Q: The target is a DUF2555 domain-containing protein from an unclassified Synechococcus.

Target sequence: MSATPITPERLAAFDEAAIAELAQRLDDDDYPNPFEALQDWHLIRALAIHRPELARPYVHLVDQEPFDEE

Starting antibody Fv, numbered sequentially along each chain: VH: EVQLVQSGAEVKKPGSSVKVSCKASGGTFRNSAFSWVRQAPGQGLEWMGVIYILYDRVNYAQKFQGRVTITADESTSTAYMELSSLRSEDTAVYYCARLLFESREGASWGQGTLVTVSS VL: NFMLTQPHSVSESPGKTVTISCTRSSGKKIIYNLQWYQQRPGSAPTTVIYEYKKRSSGVPDRFSGSIDSSSNSASLTISGLKTEDEADYYCQSMETRYGYSVFGGGTKLTVL

Modelled complex:
């Protein structure tokens, strides 16, 4: 499994069903490896920036980053 | 072929700091997560923290928060762990472990670095 | 946070099969992020199993991993035991939402 780039085309292709599935995966947090989790976290943050109306119901997933800042 | 070579053993006084290096070969360095894990004499493995290079993301075990700093230098393909305010109970072997996100083998481990903290 | 509990020691004769358990304490999450490491005396750990059931390259197929979601536990099974399998075995899992990793306390395998 390899990382998929977060491109403008990828973000534009999201609909309500797709972001709901993404949010469900993030809520479940049953990822087999940490890179799959991080890919989804970065993806939902990019959606919050570039598709804010689509991401609005899921702002709680974006705002709850527990990692230290630089 | 993935290999991790760590810096040599160190003897430190209480209150000082130590910085252990972990030079990686094989794979694309940016695709790495480097974990640091220590093992006190006769004890089990204790996770200290991780850095995800591609995401510039670092997470520390709560026990070490404020004393540990994990960094990486892509130009030298080297990860680092620095532990400050050393105490005698910090005497341990310090390991790096590397997970490549494209890997089908799980983590690779360095050979370990003994850090002895004594007066 | 959660804990991973392993038996302190297990022993078995050459040629036989041993199972080492790893039970996650609290939480309802399935433990698909689960690794097994082998540490021979005086050596660094090496990866045996990752992602609960996948063998690392070069690991014999007599080593296998499994999970039991109903008991929130994982198992490392070693069949056809050899004296060279005598080592400490650690399970490890990550709580991936917050980036924490946890090791089990380790199990000493003795092959008699």
């Amino acid at each position: 499994m390899s990382a998929t780039p977060i491109t403008p085309e990828r973000l534009a292709a999201f609909d309500e069903a797709a972001i709901a599935e993404l949010a469900q995966r993030l809520d479940d947090d049953d990822y087999p490896n940490p890179f799959e989790a991080l890919q989804d976290w970065h993806l939902i943050r990019a959606l919050a920036i570039h598709r804010p109306e689509l991401a609005r119901p899921y702002v709680h997933l974006v705002d709850q980053e527990p990692f230290d800042e630089e | 072929e993935v290999q991790l070579v760590q810096s040599g053993a160190e003897v430190k006084k209480p209150g000082s700091s130590v910085k252990v290096s972990c030079k990686a070969s094989g794979g694309t360095f940016r695709n790495s997560a480097f974990s640091w894990v220590r093992q006190a004499p006769g004890q089990g493995l204790e996770w200290m923290g991780v850095i995800y290079i591609l995401y510039d993301r670092v997470n520390y075990a709560q026990k070490f928060q404020g004393r540990v700093t994990i960094t990486a230098d892509e130009s030298t393909s080297t990860a680092y762990m620095e532990l400050s305010s050393l105490r005698s109970e910090d005497t341990a072997v310090y390991y790096c472990a590397r997970l490549l996100f494209e890997s089908r083998e799980g983590a690779s481990w360095g050979q370990g670095t003994l850090v002895t903290v004594s007066s | 946070n959660f804990m991973l509990t392993q038996p302190h020691s297990v022993s078995e004769s050459p040629g036989k099969t041993v199972t080492i358990s790893c039970t996650r304490s609290s939480g309802k999450k399935i433990i698909y992020n689960l690794q097994w490491y082998q540490q021979r005396p005086g050596s660094a750990p090496t990866t045996v199993i990752y992602e609960y059931k996948k063998r690392s390259s070069g690991v014999p197929d007599r080593f296998s991993g499994s999970i039991d979601s109903s008991s929130n536990s994982a198992s490392l099974t070693i069949s056809g035991l050899k004296t060279e399998d005598e080592a400490d075995y650690y399970c490890q899992s990550m709580e991936t939402r917050y980036g924490y990793s946890v090791f089990g306390g380790g199990t000493k395998l003795t092959v008699l």

A: All structures and outcomes here are predicted rather than measured, and real binding may differ.

Q: What does VH Y52L do in CDR-H2?

A: Computed binding goes up sharply, and this candidate becomes the parent. Leucine keeps the tyrosine's contacts with target F35 and L38 but trades P34 for F67. VH V50 also reaches target F67, VH R57 meets target P66, and VL K29 gains a salt bridge to target D29. The smaller side chain may let the target's P66–F67 loop settle closer.

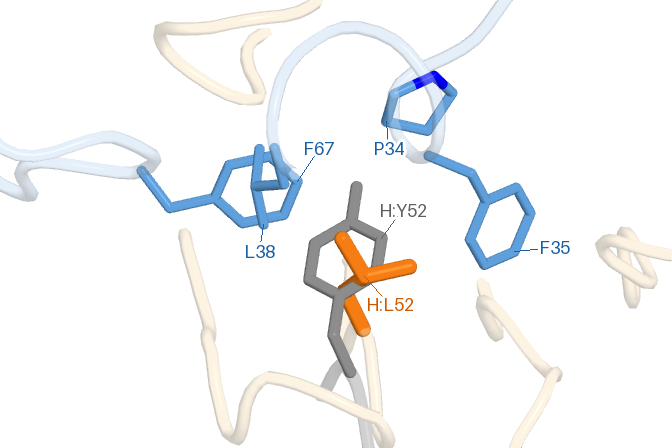
VH Y52L beside target P34, F35, L38 and F67, with the old side chain gray, the new one orange and target residues blue. Here and below, any dashes link polar atoms that lie close in one sampled model; the discussion ignores those that don't recur across predictions.

Q: And VL M94Q, in CDR-L3?

A: It scores far below the parent. Methionine rests against target P34 and F67, while the glutamine candidate cannot be placed reliably. A polar amide probably suits those nonpolar rings poorly.

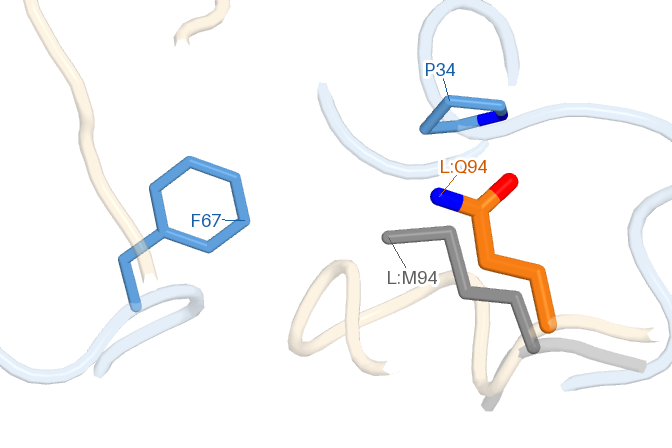
VL M94Q with target P34 and F67.

Q: How does VL R97D fare in the same loop?

A: It is expected to reduce affinity greatly. Arginine lies against target L26 and D29 and hydrogen-bonds to L26 and Q64, while its backbone bonds to D29 and F67. The aspartate complex is too uncertain to interpret, though repulsion from this acidic region is plausible.

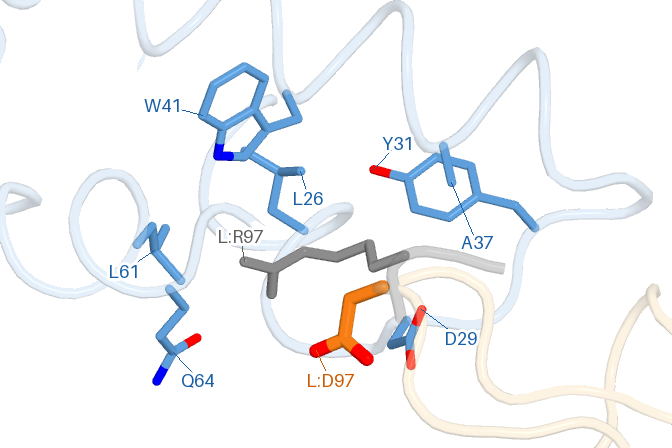
VL R97D amid target L26, D29, W41 and Q64.

Q: What about VH S32K in CDR-H1?

A: Computed binding drops steeply. Serine only grazes target F35, and no dependable arrangement emerges with lysine, so the contacts leave the loss unexplained.

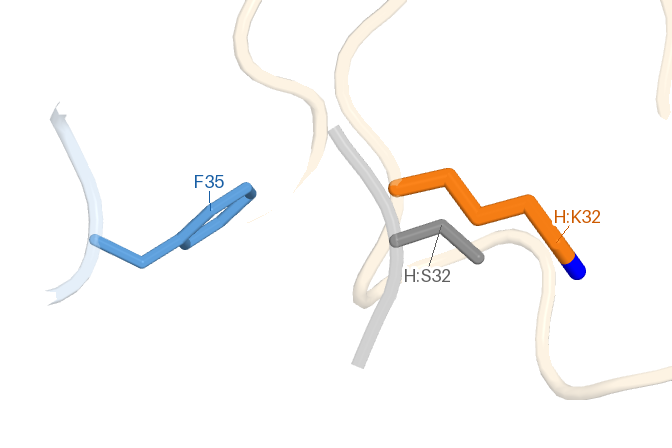
VH S32K near target F35.

Q: What happens with VH L52F?

A: This candidate scores below the parent, so leucine stays. Phenylalanine retains target F35, L38 and F67 and adds P34, but VH V50 loses target F67 and VH R57 stops packing against target P66. Like tyrosine, it may be too bulky for its neighbors to engage that loop fully.

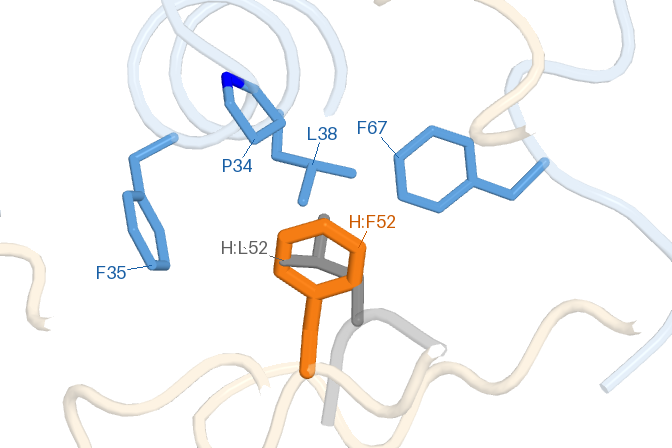
VH L52F with target P34, F35, L38 and F67.

Q: And VL T96M in CDR-L3?

A: A large reduction in affinity is expected. Methionine keeps threonine's packing against target Y31, N33 and P34 and adds A37, but gives up the hydrogen bond to D29. VH R57 also loses its hold on target P66. Extra nonpolar contact apparently cannot replace a small, well-placed hydroxyl.

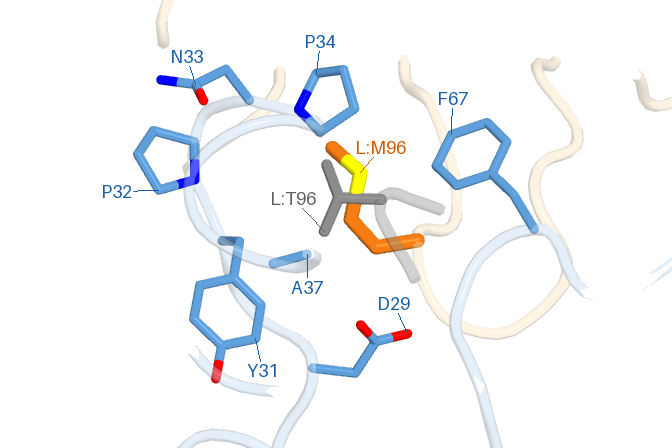
VL T96M among target D29, Y31, N33, P34 and A37.

Q: What does VL K29H do in CDR-L1?

A: It scores far below the parent. Lysine forms a salt bridge with target D29 and a hydrogen bond to the D28 backbone, whereas histidine merely brushes D30. VH R57 again loses target P66. Shorter and mostly uncharged, histidine likely serves this acidic patch less well.

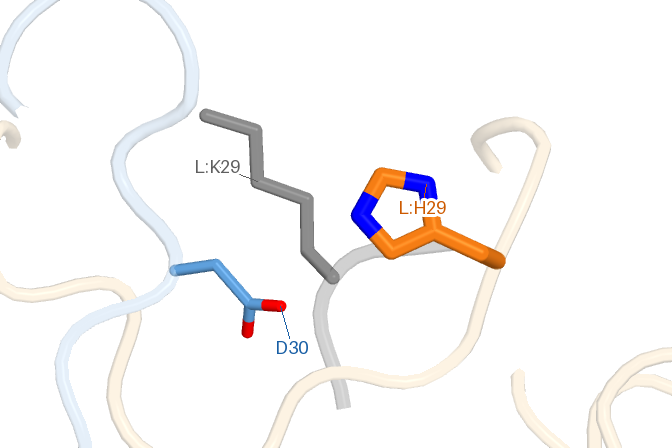
VL K29H near target D30, with the old binder overlaid on the new pose.

Q: How about VL Y98K in CDR-L3?

A: Computed binding goes up, and the mutation is carried forward. Both side chains only skim target F67 and D68. Elsewhere, VL K28 gains a salt bridge to target D30 and a bond to the D29 backbone, while VL K29 loses its salt bridge. Positive charge near the target's acidic tail may help, though the direct contacts do not settle the cause.

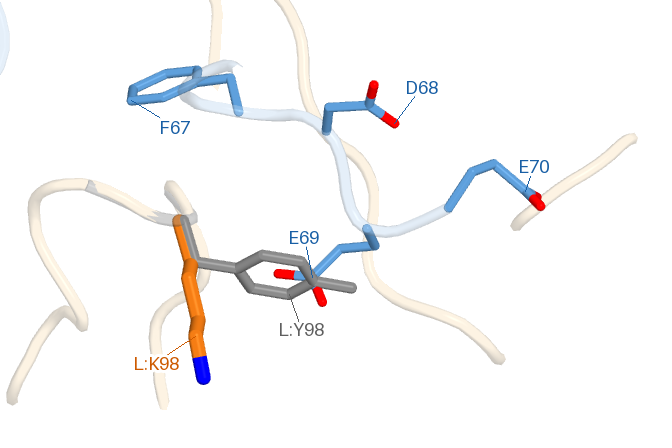
VL Y98K beside target F67, D68, E69 and E70.

Q: And VH F101M in CDR-H3?

A: It is expected to enhance affinity and joins the parent. Phenylalanine touches target M1, S2, A3, F35 and Q39; methionine keeps only A3 and F35, and VL K28 loses its bond to target D29. These losses do not explain the gain, although a flexible chain might fit more easily against target F35.

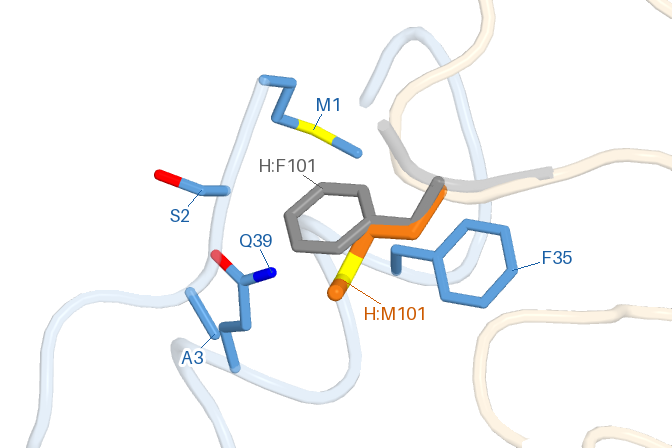
VH F101M with target M1, S2, A3, F35 and Q39.

Q: What comes of VL Y32R in CDR-L1?

A: It scores about level with the parent, which stays. Arginine packs against target D30 and P32 as tyrosine does, and adds hydrogen bonds to D30. However, VL T96 and VL R97 lose bonds to target D29, so the changes may cancel.

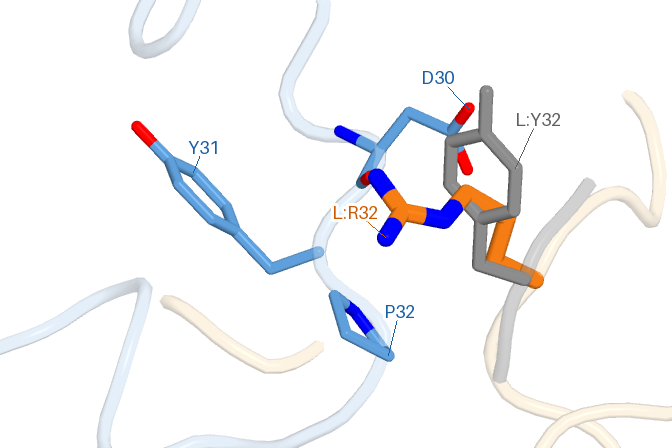
VL Y32R beside target D30, Y31 and P32.

Q: And its neighbor, VL I31G?

A: Computed binding hardly moves, and isoleucine is retained. Packing against target D30 fades to a light touch with glycine. VL K28 and VL Y32 gain hydrogen bonds to that target loop while VL R97 loses one, suggesting that the neighbors can compensate.

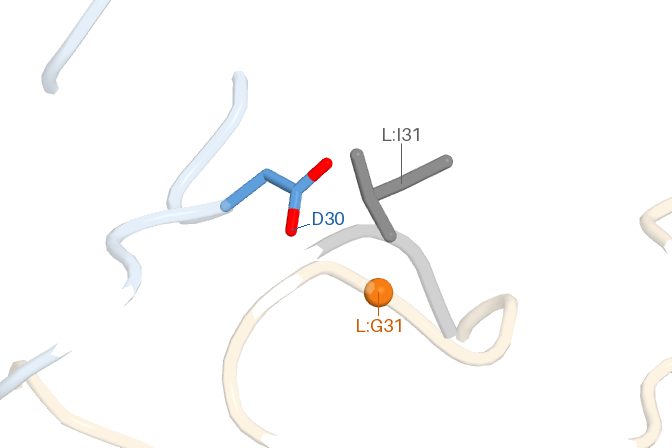
VL I31G next to target D30.

Q: What about VL K28H, also in CDR-L1?

A: Expected affinity is about the same, so the parent stands. Here lysine only grazes target D28 and D29, and histidine makes no lasting contact. There seems to be little to lose, even though VL R97 also stops packing against target D29.

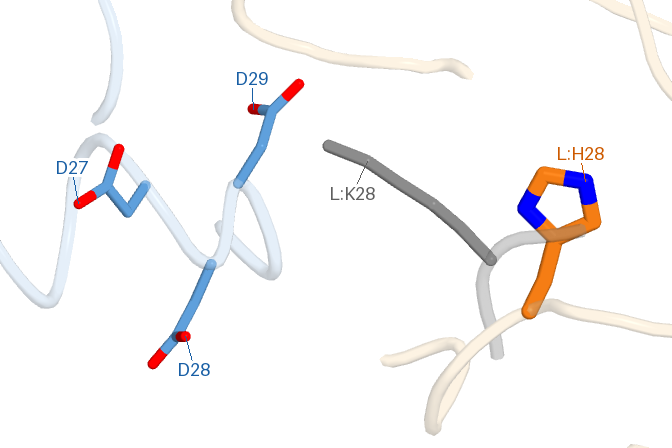
VL K28H near target D27, D28 and D29.

Q: How does VH S32Y fare?

A: Computed binding goes down. Tyrosine, like serine, scarcely reaches target F35, and VL R97 loses its backbone bond to target D29. Taken with the lysine result, this suggests a preference for a small residue, though the local contacts do not show why.

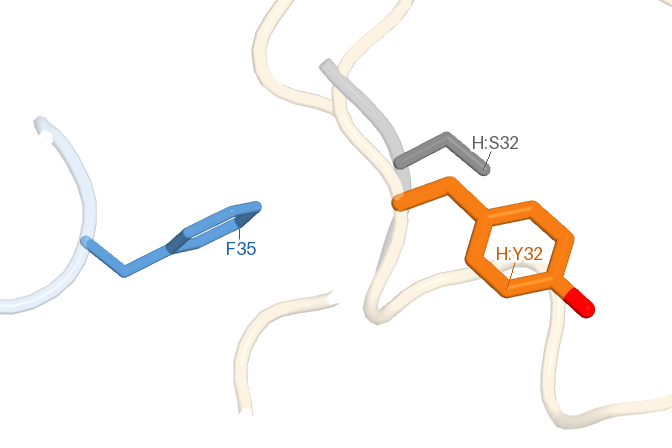
VH S32Y near target F35.

Q: And VH Y55W in CDR-H2?

A: It roughly ties with the parent and is not kept. Tryptophan preserves tyrosine's packing against target L38 and H42, adds F35 and Q39, and hydrogen-bonds to H42. Either ring appears adequate for this helical surface, and the added contacts bring no clear predicted benefit.

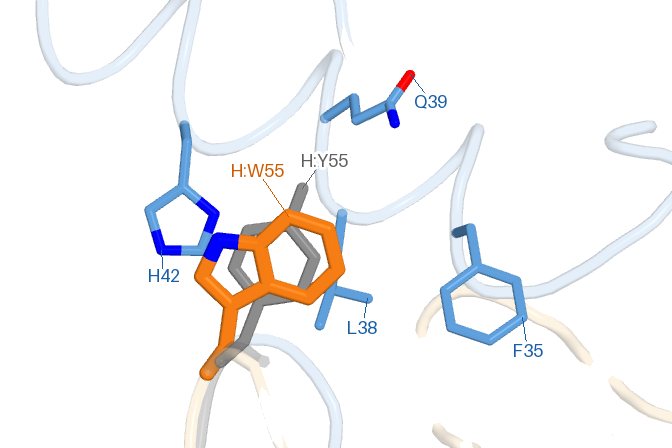
VH Y55W against target F35, L38, Q39 and H42.

Q: What does VL R97F do?

A: Computed binding is essentially unchanged, and arginine stays. Phenylalanine gives up the hydrogen bonds to target L26, D29 and Q64 and instead lies against W41, Q64, E65 and P66. The backbone bond to target F67 survives. Aromatic packing can apparently substitute for arginine's polar contacts, an option aspartate lacks.

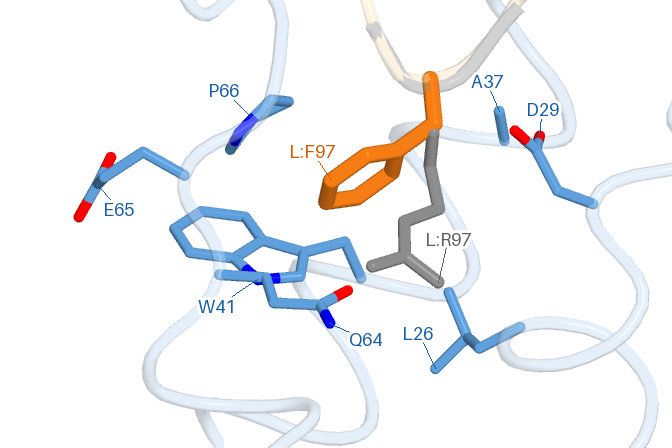
VL R97F among target L26, D29, W41, Q64, E65 and P66.

Q: What about VH R57E in CDR-H2?

A: It is expected to reduce affinity sharply. Arginine makes a salt bridge with target E65, bonds to the P66 backbone and packs against P66 and F67. Glutamate keeps only a faint touch on target P66, and its charge probably repels E65.

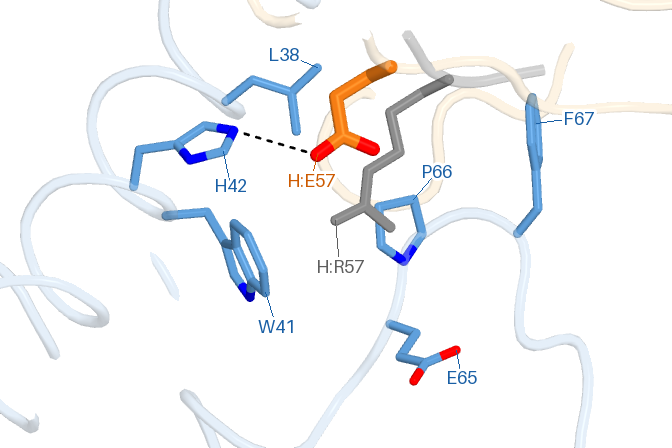
VH R57E with target E65, P66 and F67.

Q: And VH R57W?

A: This candidate scores far below the parent. Tryptophan contacts target L38, P66 and F67 but makes neither the salt bridge nor the hydrogen bond. VH V50 and VH L52 lose target F67, and VL R97 loses its backbone bond there. Since a neutral replacement also fares badly, arginine's polar contacts seem important for positioning this loop.

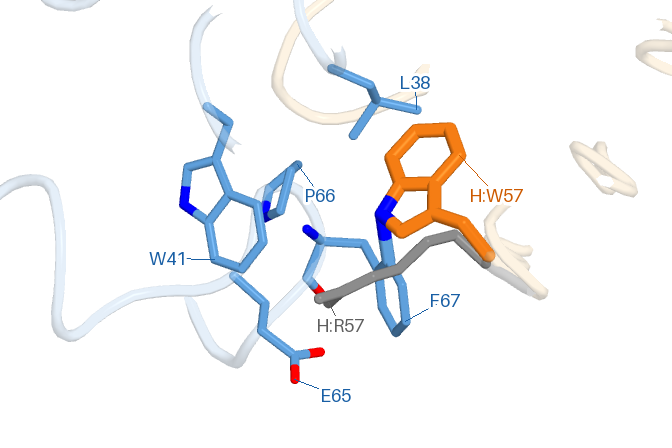
VH R57W with target L38, W41, E65, P66 and F67.

Q: What happens with VL G99L in CDR-L3?

A: Computed binding goes down a long way. Glycine sits just within reach of target F67, while leucine brushes P34 and L38 instead. VH V50 and VH L52 lose target F67, and VH R57 loses its bond to target P66. Leucine probably takes space that target F67 needs.

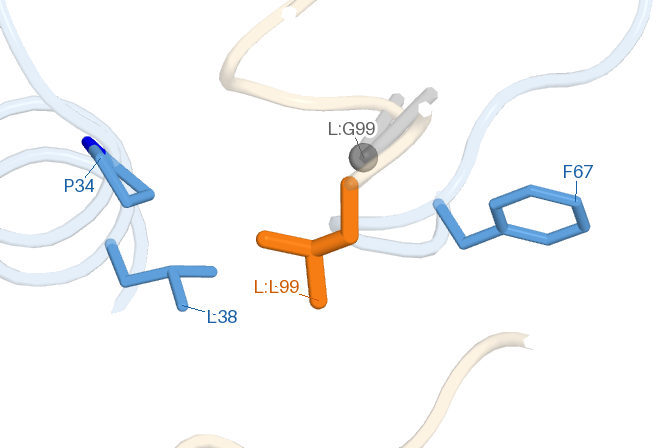
VL G99L near target P34, L38 and F67.

Q: Which candidate ranks highest overall?

A: The one combining VH Y52L, VL Y98K and VH F101M. It scores far above the starting design, and its interface is predicted with confidence.

Its sequence: VH: EVQLVQSGAEVKKPGSSVKVSCKASGGTFRNSAFSWVRQAPGQGLEWMGVILILYDRVNYAQKFQGRVTITADESTSTAYMELSSLRSEDTAVYYCARLLMESREGASWGQGTLVTVSS VL: NFMLTQPHSVSESPGKTVTISCTRSSGKKIIYNLQWYQQRPGSAPTTVIYEYKKRSSGVPDRFSGSIDSSSNSASLTISGLKTEDEADYYCQSMETRKGYSVFGGGTKLTVL

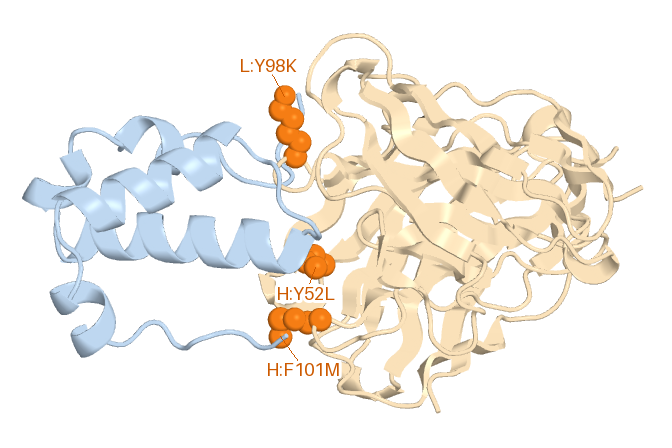
The whole final complex, with the target pale blue, the binder pale orange and the side chains of VH L52, VH M101 and VL K98 as orange spheres.

Q: What does this target want from a binder?

A: The predictions favor moderately sized nonpolar side chains around target P34, F35, L38 and F67, supplied by VH L52, VH M101 and VL M94. An aromatic ring at VH position 55 covers target L38 and H42, and VL G99 appears to leave room for target F67.

Around that core, they favor positive charge and hydrogen bond donors facing the acidic loops: VH R57 for target E65 and P66, VL T96 and VL K29 toward target D29, and VL K98 beside target E69. VL position 97 accepts arginine or phenylalanine, and VL positions 28, 31 and 32 tolerate the mutations tried.

They disfavor acidic residues at VH 57 or VL 97, glutamine at VL 94, and added bulk at VH 32, VH 52 or VL 99. They also argue against trading the polar contacts of VH R57 or VL T96 for more nonpolar packing.